Designing a minibinder against PerR

The target is the peroxide-responsive repressor PerR from Eremococcus coleocola: MTQAKTQEKVQEIVKDLKSKYPKFRITEPRKAILTYMIDTDRHPTAEEIYQYLKQDFKSISLATIYNSLHFLVEAGYLYELTQAGSGTRYDFVGDRHYHMICKRCGRVDDFYYHDIHVINQAAMDQTGYQIQQTKIELYGLCPQCQQDLAEQERDA

The starting design is a 63-residue minibinder: SVYERLRAEIDRLFANSPDAFFEGFGEIDDAQDNGEISEDEADDLFDYLFALARERRERERRQ

Co-folded model of the target and the binder:
Amino acid sequence: MTQAKTQEKVQEIVKDLKSKYPKFRITEPRKAILTYMIDTDRHPTAEEIYQYLKQDFKSISLATIYNSLHFLVEAGYLYELTQAGSGTRYDFVGDRHYHMICKRCGRVDDFYYHDIHVINQAAMDQTGYQIQQTKIELYGLCPQCQQDLAEQERDA
Amino acid sequence: SVYERLRAEIDRLFANSPDAFFEGFGEIDDAQDNGEISEDEADDLFDYLFALARERRERERRQ
């Protein structure tokens, strides 16, 4: 994601947070956590985020990082990813609208699901892979094609 | 103490509000920033808040 797109997304989320959760203060460290998570293509731990941010925020604590991450997960902006023995990693929800693709007409619809990291966790548990990228596309029949096929069968 | 009042308030929020996590988080933040609770007390209250939120999610999944 470009730096300009990152800042645009950060401002959208900050506006949303101020509207929905006015008691959650948008401090500079909390904004920096969000900015880092939007911009990264990695799945960092809280410790990795802390090591990155303490270069710019000398007084930041790991507890502050952890509490802010938990807030953002509960608010639906981050996912937690957990693998046995490796600790918790975090991922930005972002523009991860997943694609529903109709095999008959080619229509592409967006699907949003805040708990999609369950699939990644199951895959890691079964295979032991360190997941670096997830792409999800679902193929089937859209509601219109389902209806058209039902009508075609009646008319045949 | 402020700590004891916040702990009771968190319990009340989780009994009565779907937004309990977010409301409780803000109250702990405010109390810590105002110096009304120590850093250790705030950490304990956040851990308690997070545990209650996790328990609510787990109950909802089983239903």

The site on PerR combines a loop bearing Y21, K23, F24 and R25 with the helical residues R30, Y66, N67, H70, F71, E74 and A75. The binder faces it with its second and third helices. All structures and outcomes here come from a predictive model, not from measurement, and real binding may differ. Each variant is made from, and compared with, the best design so far, called the parent sequence.

What does F22Y do in the binder's second helix? The modelled interface deteriorates. F22 lies against target Y21, F71, E74 and A75, and tyrosine keeps these neighbours while adding a hydrogen bond to the backbone of E74. The contacts do not explain the loss, though partly burying a hydroxyl may cost more than the bond repays.

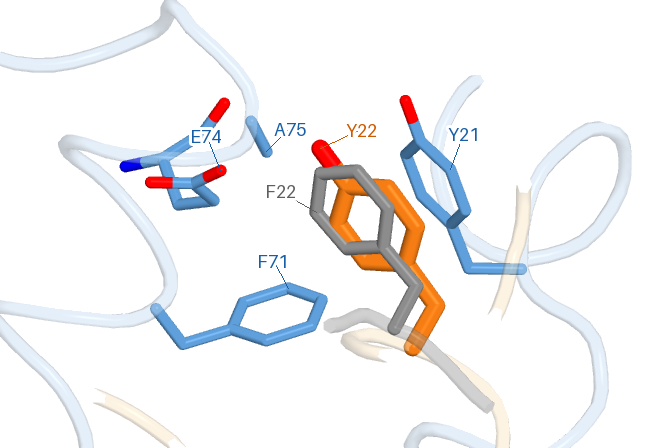
F22Y is shown with the old side chain in gray, the new one in orange, and target Y21, F71, E74 and A75 in blue. Dashes in these pictures mark polar contacts in a single prediction; some don't hold up in repeat predictions, and the text doesn't count them.

How does F25I, a turn further along, fare? This variant is far less likely to bind, by the model. F25 nestles among target F24, N67 and F71, whereas with isoleucine the binder cannot be placed reliably. Hydrophobicity alone seems insufficient here, and the reach and flat face of a ring probably matter.

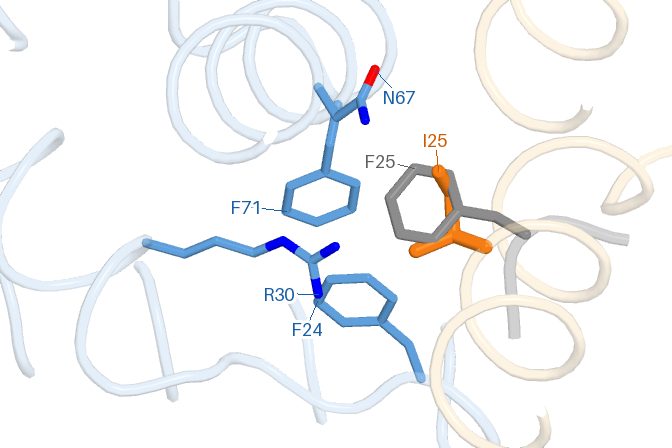
F25I is shown with target F24, R30, N67 and F71.

What follows from F21P/D33G? The modelled interface deteriorates sharply. Binder F21 rests on target F71 and E74, and D33 forms a salt bridge with target R25, but the variant has no dependable placement. Proline and glycine both remove a contacting side chain and tend to destabilize helices, so either could be responsible.

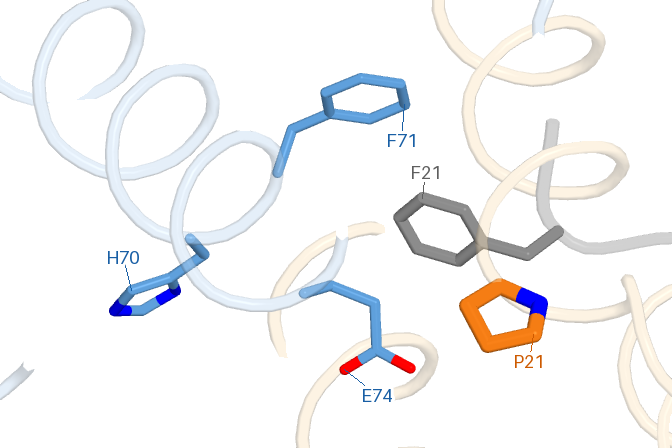
F21P is shown with target H70, F71 and E74.

And what of F21Q/F25Y? By the model, binding becomes much less likely. Glutamine removes the ring lying against target F71 and E74, while tyrosine adds a hydroxyl to the ring that meets target F24, N67 and F71. The resulting pose is uncertain, and the two effects cannot be separated.

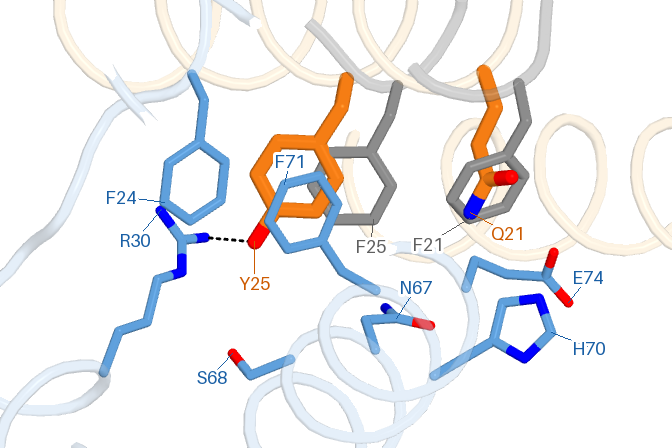
F21Q/F25Y is shown with target F24, R30, N67, S68, H70, F71 and E74.

How does the design respond to F21L/D29A/D33N? It is less likely to bind, by the model. Leucine replaces the ring beside target F71 and E74, and the other substitutions remove the charges that pair D29 with target R25 and R30, and D33 with R25. Any of these losses could contribute, and the new contacts cannot be read with confidence.

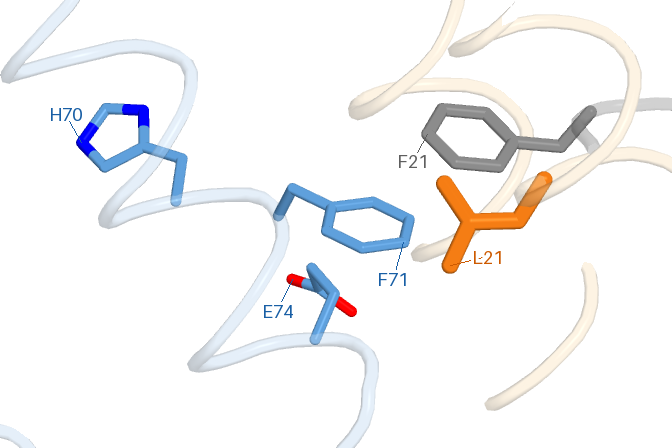
F21L is shown with target H70, F71 and E74.

What does F50R do in the third helix? The modelled interface is about as good as before, and the parent sequence stays. F50 touches target Y66, N67 and H70, whereas arginine leans on H70 alone and hydrogen bonds to it. On this fairly polar patch, a polar interaction may make up for lost ring packing.

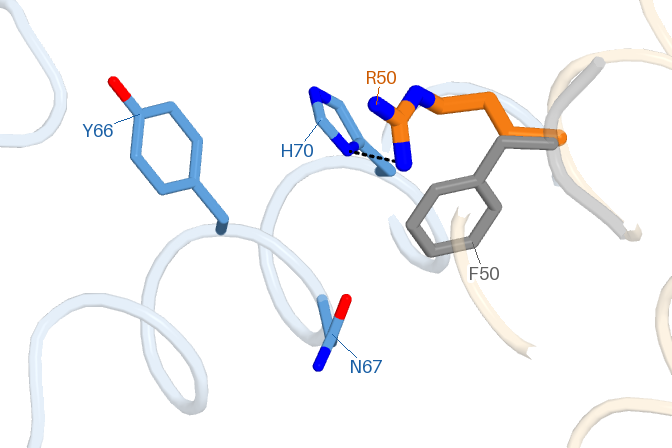
F50R is shown with target Y66, N67 and H70.

What happens with G26F, in the second helix? The modelled interface improves, and G26F joins the parent sequence. Glycine only grazes target K23, while phenylalanine reaches target Y21, K23, F24 and F71. The ring probably fills vacant space between the target's loop and helix, extending the aromatic cluster formed by binder F22 and F25.

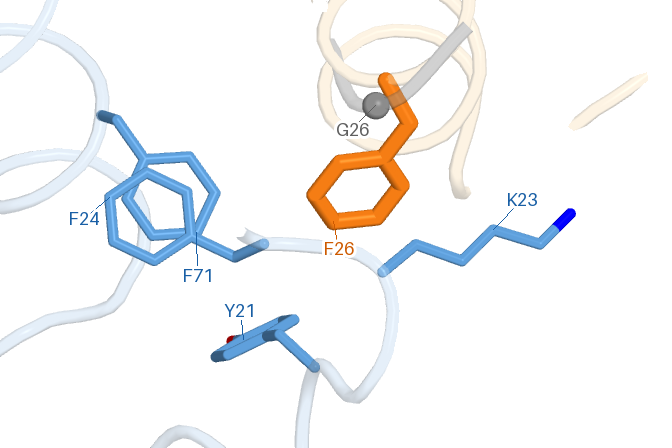
G26F is shown with target Y21, K23, F24 and F71.

What is the effect of F46Q, in the third helix? The variant is less likely to bind, by the model. Glutamine touches target N67, as phenylalanine does, but other contacts shift. Binder F50 gains target V73, E74 and E80, while F26 loses target Y21, D29 loses its salt bridge to R30, and D33 no longer lies against R25. The ring at 46 may help set how the binder sits.

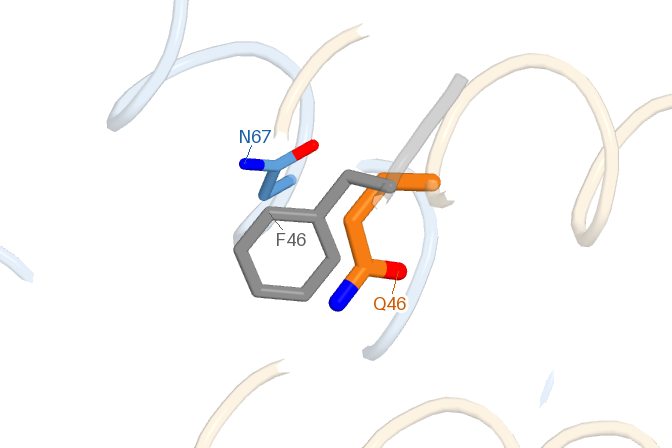
F46Q is shown with target N67.

How does F25H compare with the parent sequence? The modelled interface deteriorates. Histidine keeps contact with target F71 and hydrogen bonds to R30, but gives up F24 and N67. Binder F50 also trades target Y66 and N67 for E80, and D33 loses its packing against target R25. A smaller, more polar ring apparently fills this spot less well than phenylalanine.

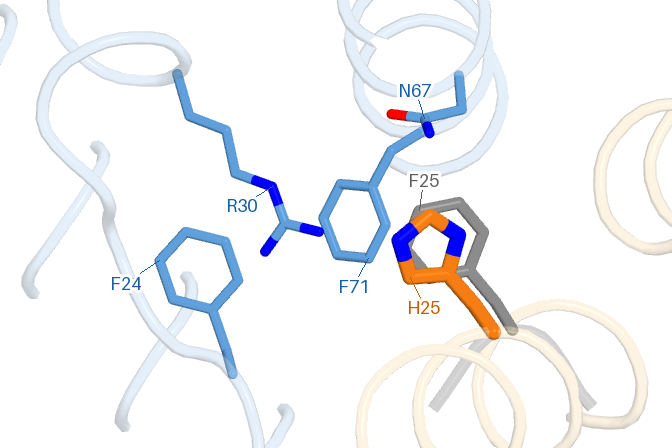
F25H is shown with target F24, R30, N67 and F71.

What comes of lengthening two acidic side chains in the second helix, with D29E/D33E? By the model, the variant is more likely to bind, and both substitutions are carried forward. E29 keeps the salt bridge to target R30 but drops the aspartate's salt bridge and backbone hydrogen bond to R25, while E33 retains the ion pair with R25 without the packing. Elsewhere, binder R54 and R57 gain salt bridges to target E80, and F26 loses target Y21. The longer acids may let the binder settle where both helices can pair their charges, though neither substitution is tested alone.

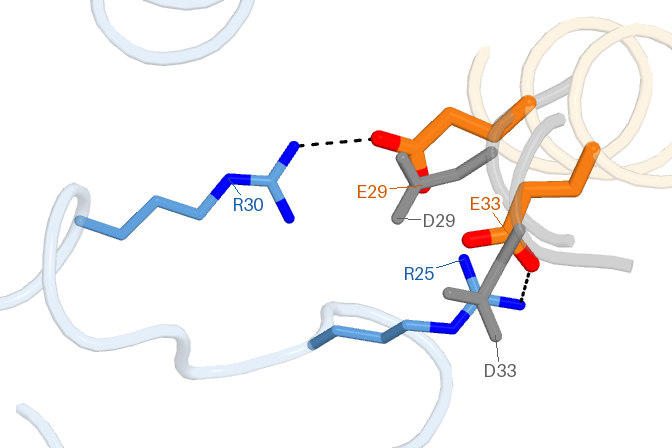
D29E/D33E is shown with target R25 and R30.

Where does F25L/F50Y lead? The modelled interface deteriorates greatly. In the parent sequence, F25 meets target F24, N67 and F71, and F50 meets Y66, N67 and H70, but the variant yields no trustworthy arrangement. Losing the ring at 25 is a plausible cause, given F25I, although the tyrosine may contribute.

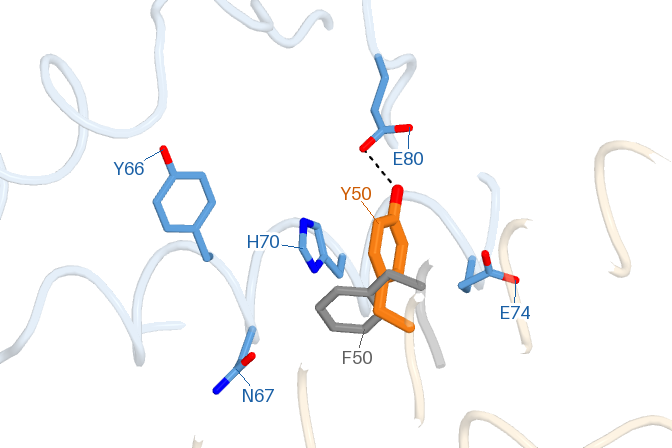
F50Y is shown with target Y66, N67, H70, E74 and E80.

What does D19M/F21Y/F50H produce? Binding is far less likely, by the model. The binder adopts a different pose, in which loop position 19, previously without a lasting contact, puts methionine against target Y21, F71 and E74. Binder residue 21 moves from F71 and E74 to target N67, and residue 50 loses its hold on target Y66, N67 and H70. Methionine may compete for the aromatic patch, but this variant does not isolate it.

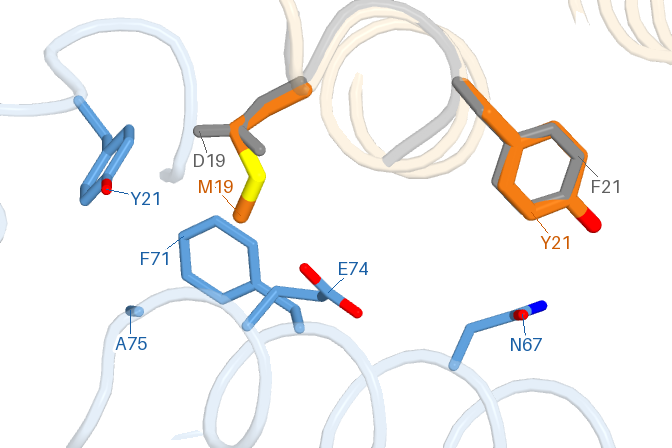
D19M/F21Y is shown with target Y21, N67, F71, E74 and A75, with the parent binder overlaid on the variant's pose.

How does F22Y/F46N turn out? There is a large deterioration in the modelled interface. Y22 hydrogen bonds to target Y21 and the E74 backbone but loses A75, and N46 adds a hydrogen bond to its contact with target N67. Binder F50 slips from target Y66 and N67 to E80. As the earlier substitutions at 22 and 46 also suggest, added polarity seems a poor exchange for phenylalanine at these positions.

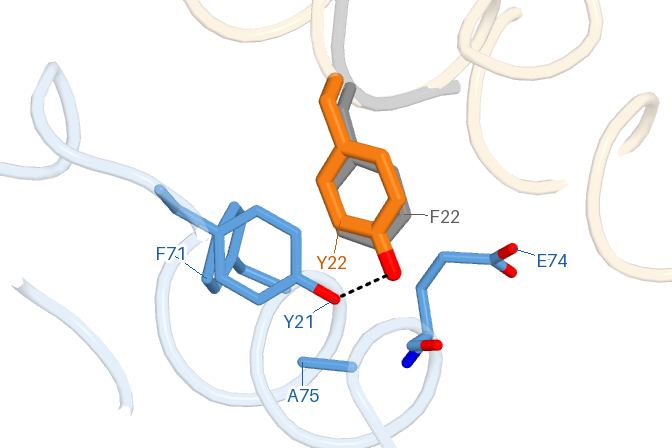
F22Y is shown with target Y21, F71, E74 and A75.

What about F25I/F50Y/R57D? The variant is much less likely to bind, by the model, and its position on the target is unresolved. F25I is already damaging alone, and R57D puts a negative charge where arginine pairs with target E74 and E80, which should cause repulsion. The part played by tyrosine, replacing the ring beside target Y66, N67 and H70, is unknown.

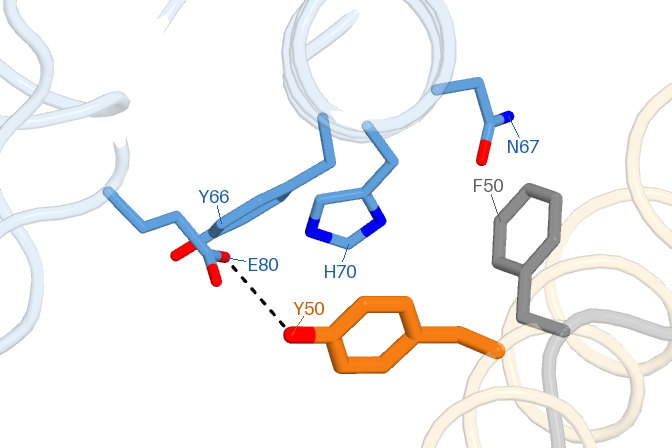
F50Y is shown with target Y66, N67, H70 and E80.

What results from F22P/E33K? The modelled interface deteriorates severely. Proline retains contact with target Y21 but loses F71, E74 and A75, and it may distort the second helix. Lysine replaces the salt bridge to target R25 with a close approach of positive charges. Both changes look unfavorable, in unknown proportions.

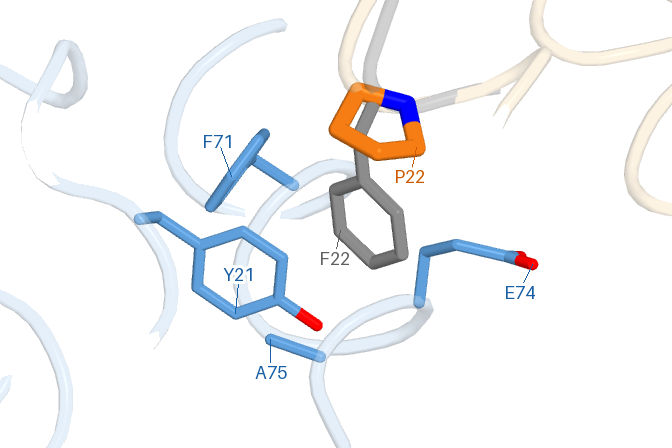
F22P is shown with target Y21, F71, E74 and A75.

How does F22Y/F26Q fare? By the model, it is far less likely to bind. Glutamine removes the ring lying against target K23, F24 and F71, and tyrosine repeats an unfavorable substitution beside target Y21 and A75. No reliable pose emerges, perhaps because the hydrophobic center of the interface has become too polar.

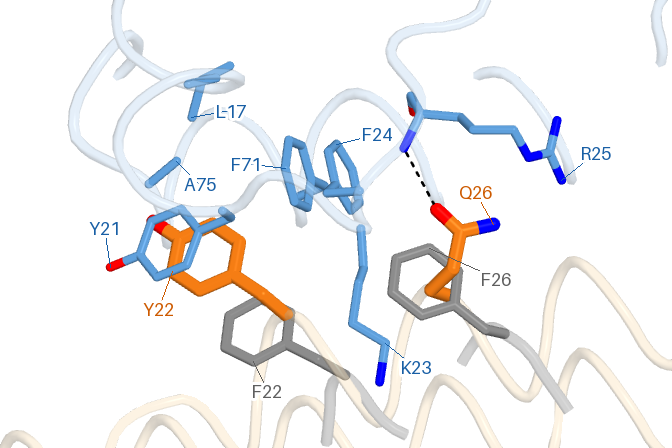
F22Y/F26Q is shown with target L17, Y21, K23, F24, R25, F71 and A75.

What does the larger ring of F26W do? The modelled interface deteriorates. Phenylalanine contacts target K23, F24 and F71, whereas tryptophan keeps only K23. The bulkier indole probably cannot settle into the space beside the target's aromatic rings.

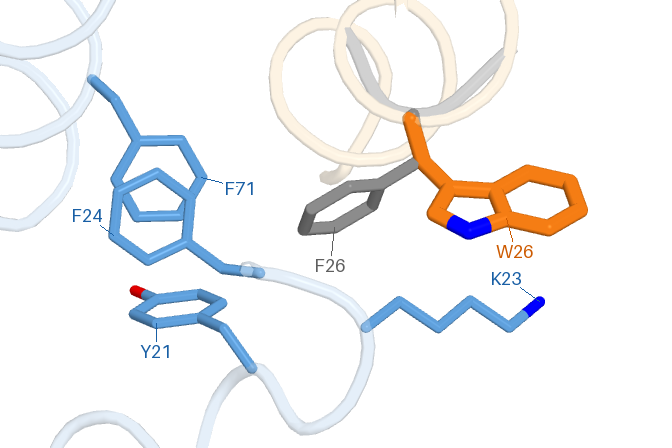
F26W is shown with target Y21, K23, F24 and F71.

What happens with F21Y/F50H/A53G? The modelled interface improves, and all three substitutions are kept. Binder Y21 still rests on target F71 and E74 and adds a hydrogen bond to the F71 backbone. H50 stays against target Y66 and H70 and now hydrogen bonds to N67. G53, like alanine, only brushes target E74, while nearby binder R57 gains packing against that residue. Adding hydrogen bonds while keeping rings in place may explain the gain, though no substitution can be credited alone. F21Y/F50H also appears in the poorly faring variant with D19M, so the difference lies with D19M, A53G or both.

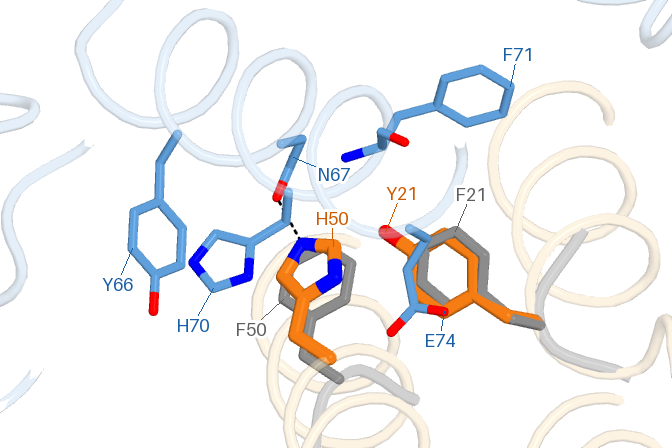
F21Y/F50H is shown with target Y66, N67, H70, F71 and E74.

The best design overall carries F21Y/G26F/D29E/D33E/F50H/A53G. It has a confidently predicted interface and is far more likely to bind than the starting design, by the model. Its sequence is: SVYERLRAEIDRLFANSPDAYFEGFFEIEDAQENGEISEDEADDLFDYLHALGRERRERERRQ

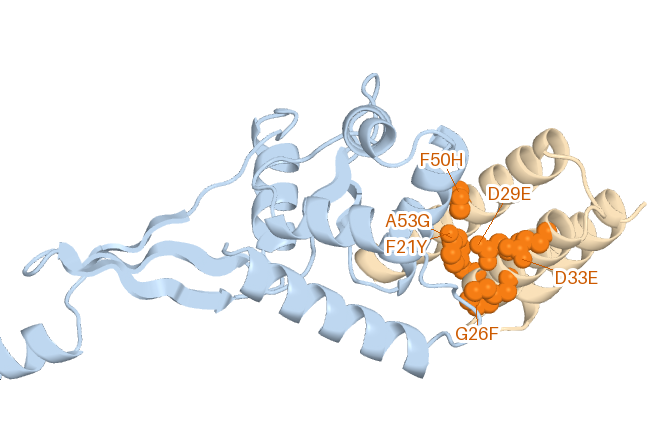
The final complex is shown with the target in pale blue, the binder in pale orange, and side chains that differ from the start as orange spheres.

Against PerR, the predictions favor an aromatic cluster on the binder's second helix, gathered around target F71 and reaching target Y21 and F24. Phenylalanine is the best residue tried at binder positions 22, 25 and 26, while position 21 accommodates a tyrosine that bonds to the target backbone. On the third helix, phenylalanine is favored at 46, beside target N67. Position 50 is more permissive, accepting arginine or, in the best design, histidine against the polar surface around target H70. Complementary charges flank this core, with glutamates at binder 29 and 33 meeting target R30 and R25, and arginines at 54 and 57 meeting target E80, the latter also reaching E74.

The predictions argue against aliphatic residues or histidine at 25, tryptophan at 26, tyrosine at 22 and amides at 46. An extra hydrogen bond does not appear to compensate for a more polar side chain at 22, 25 or 46. On the weaker evidence of combined substitutions, they also disfavor proline in the second helix, charge reversal at 33 or 57, and methionine at loop position 19.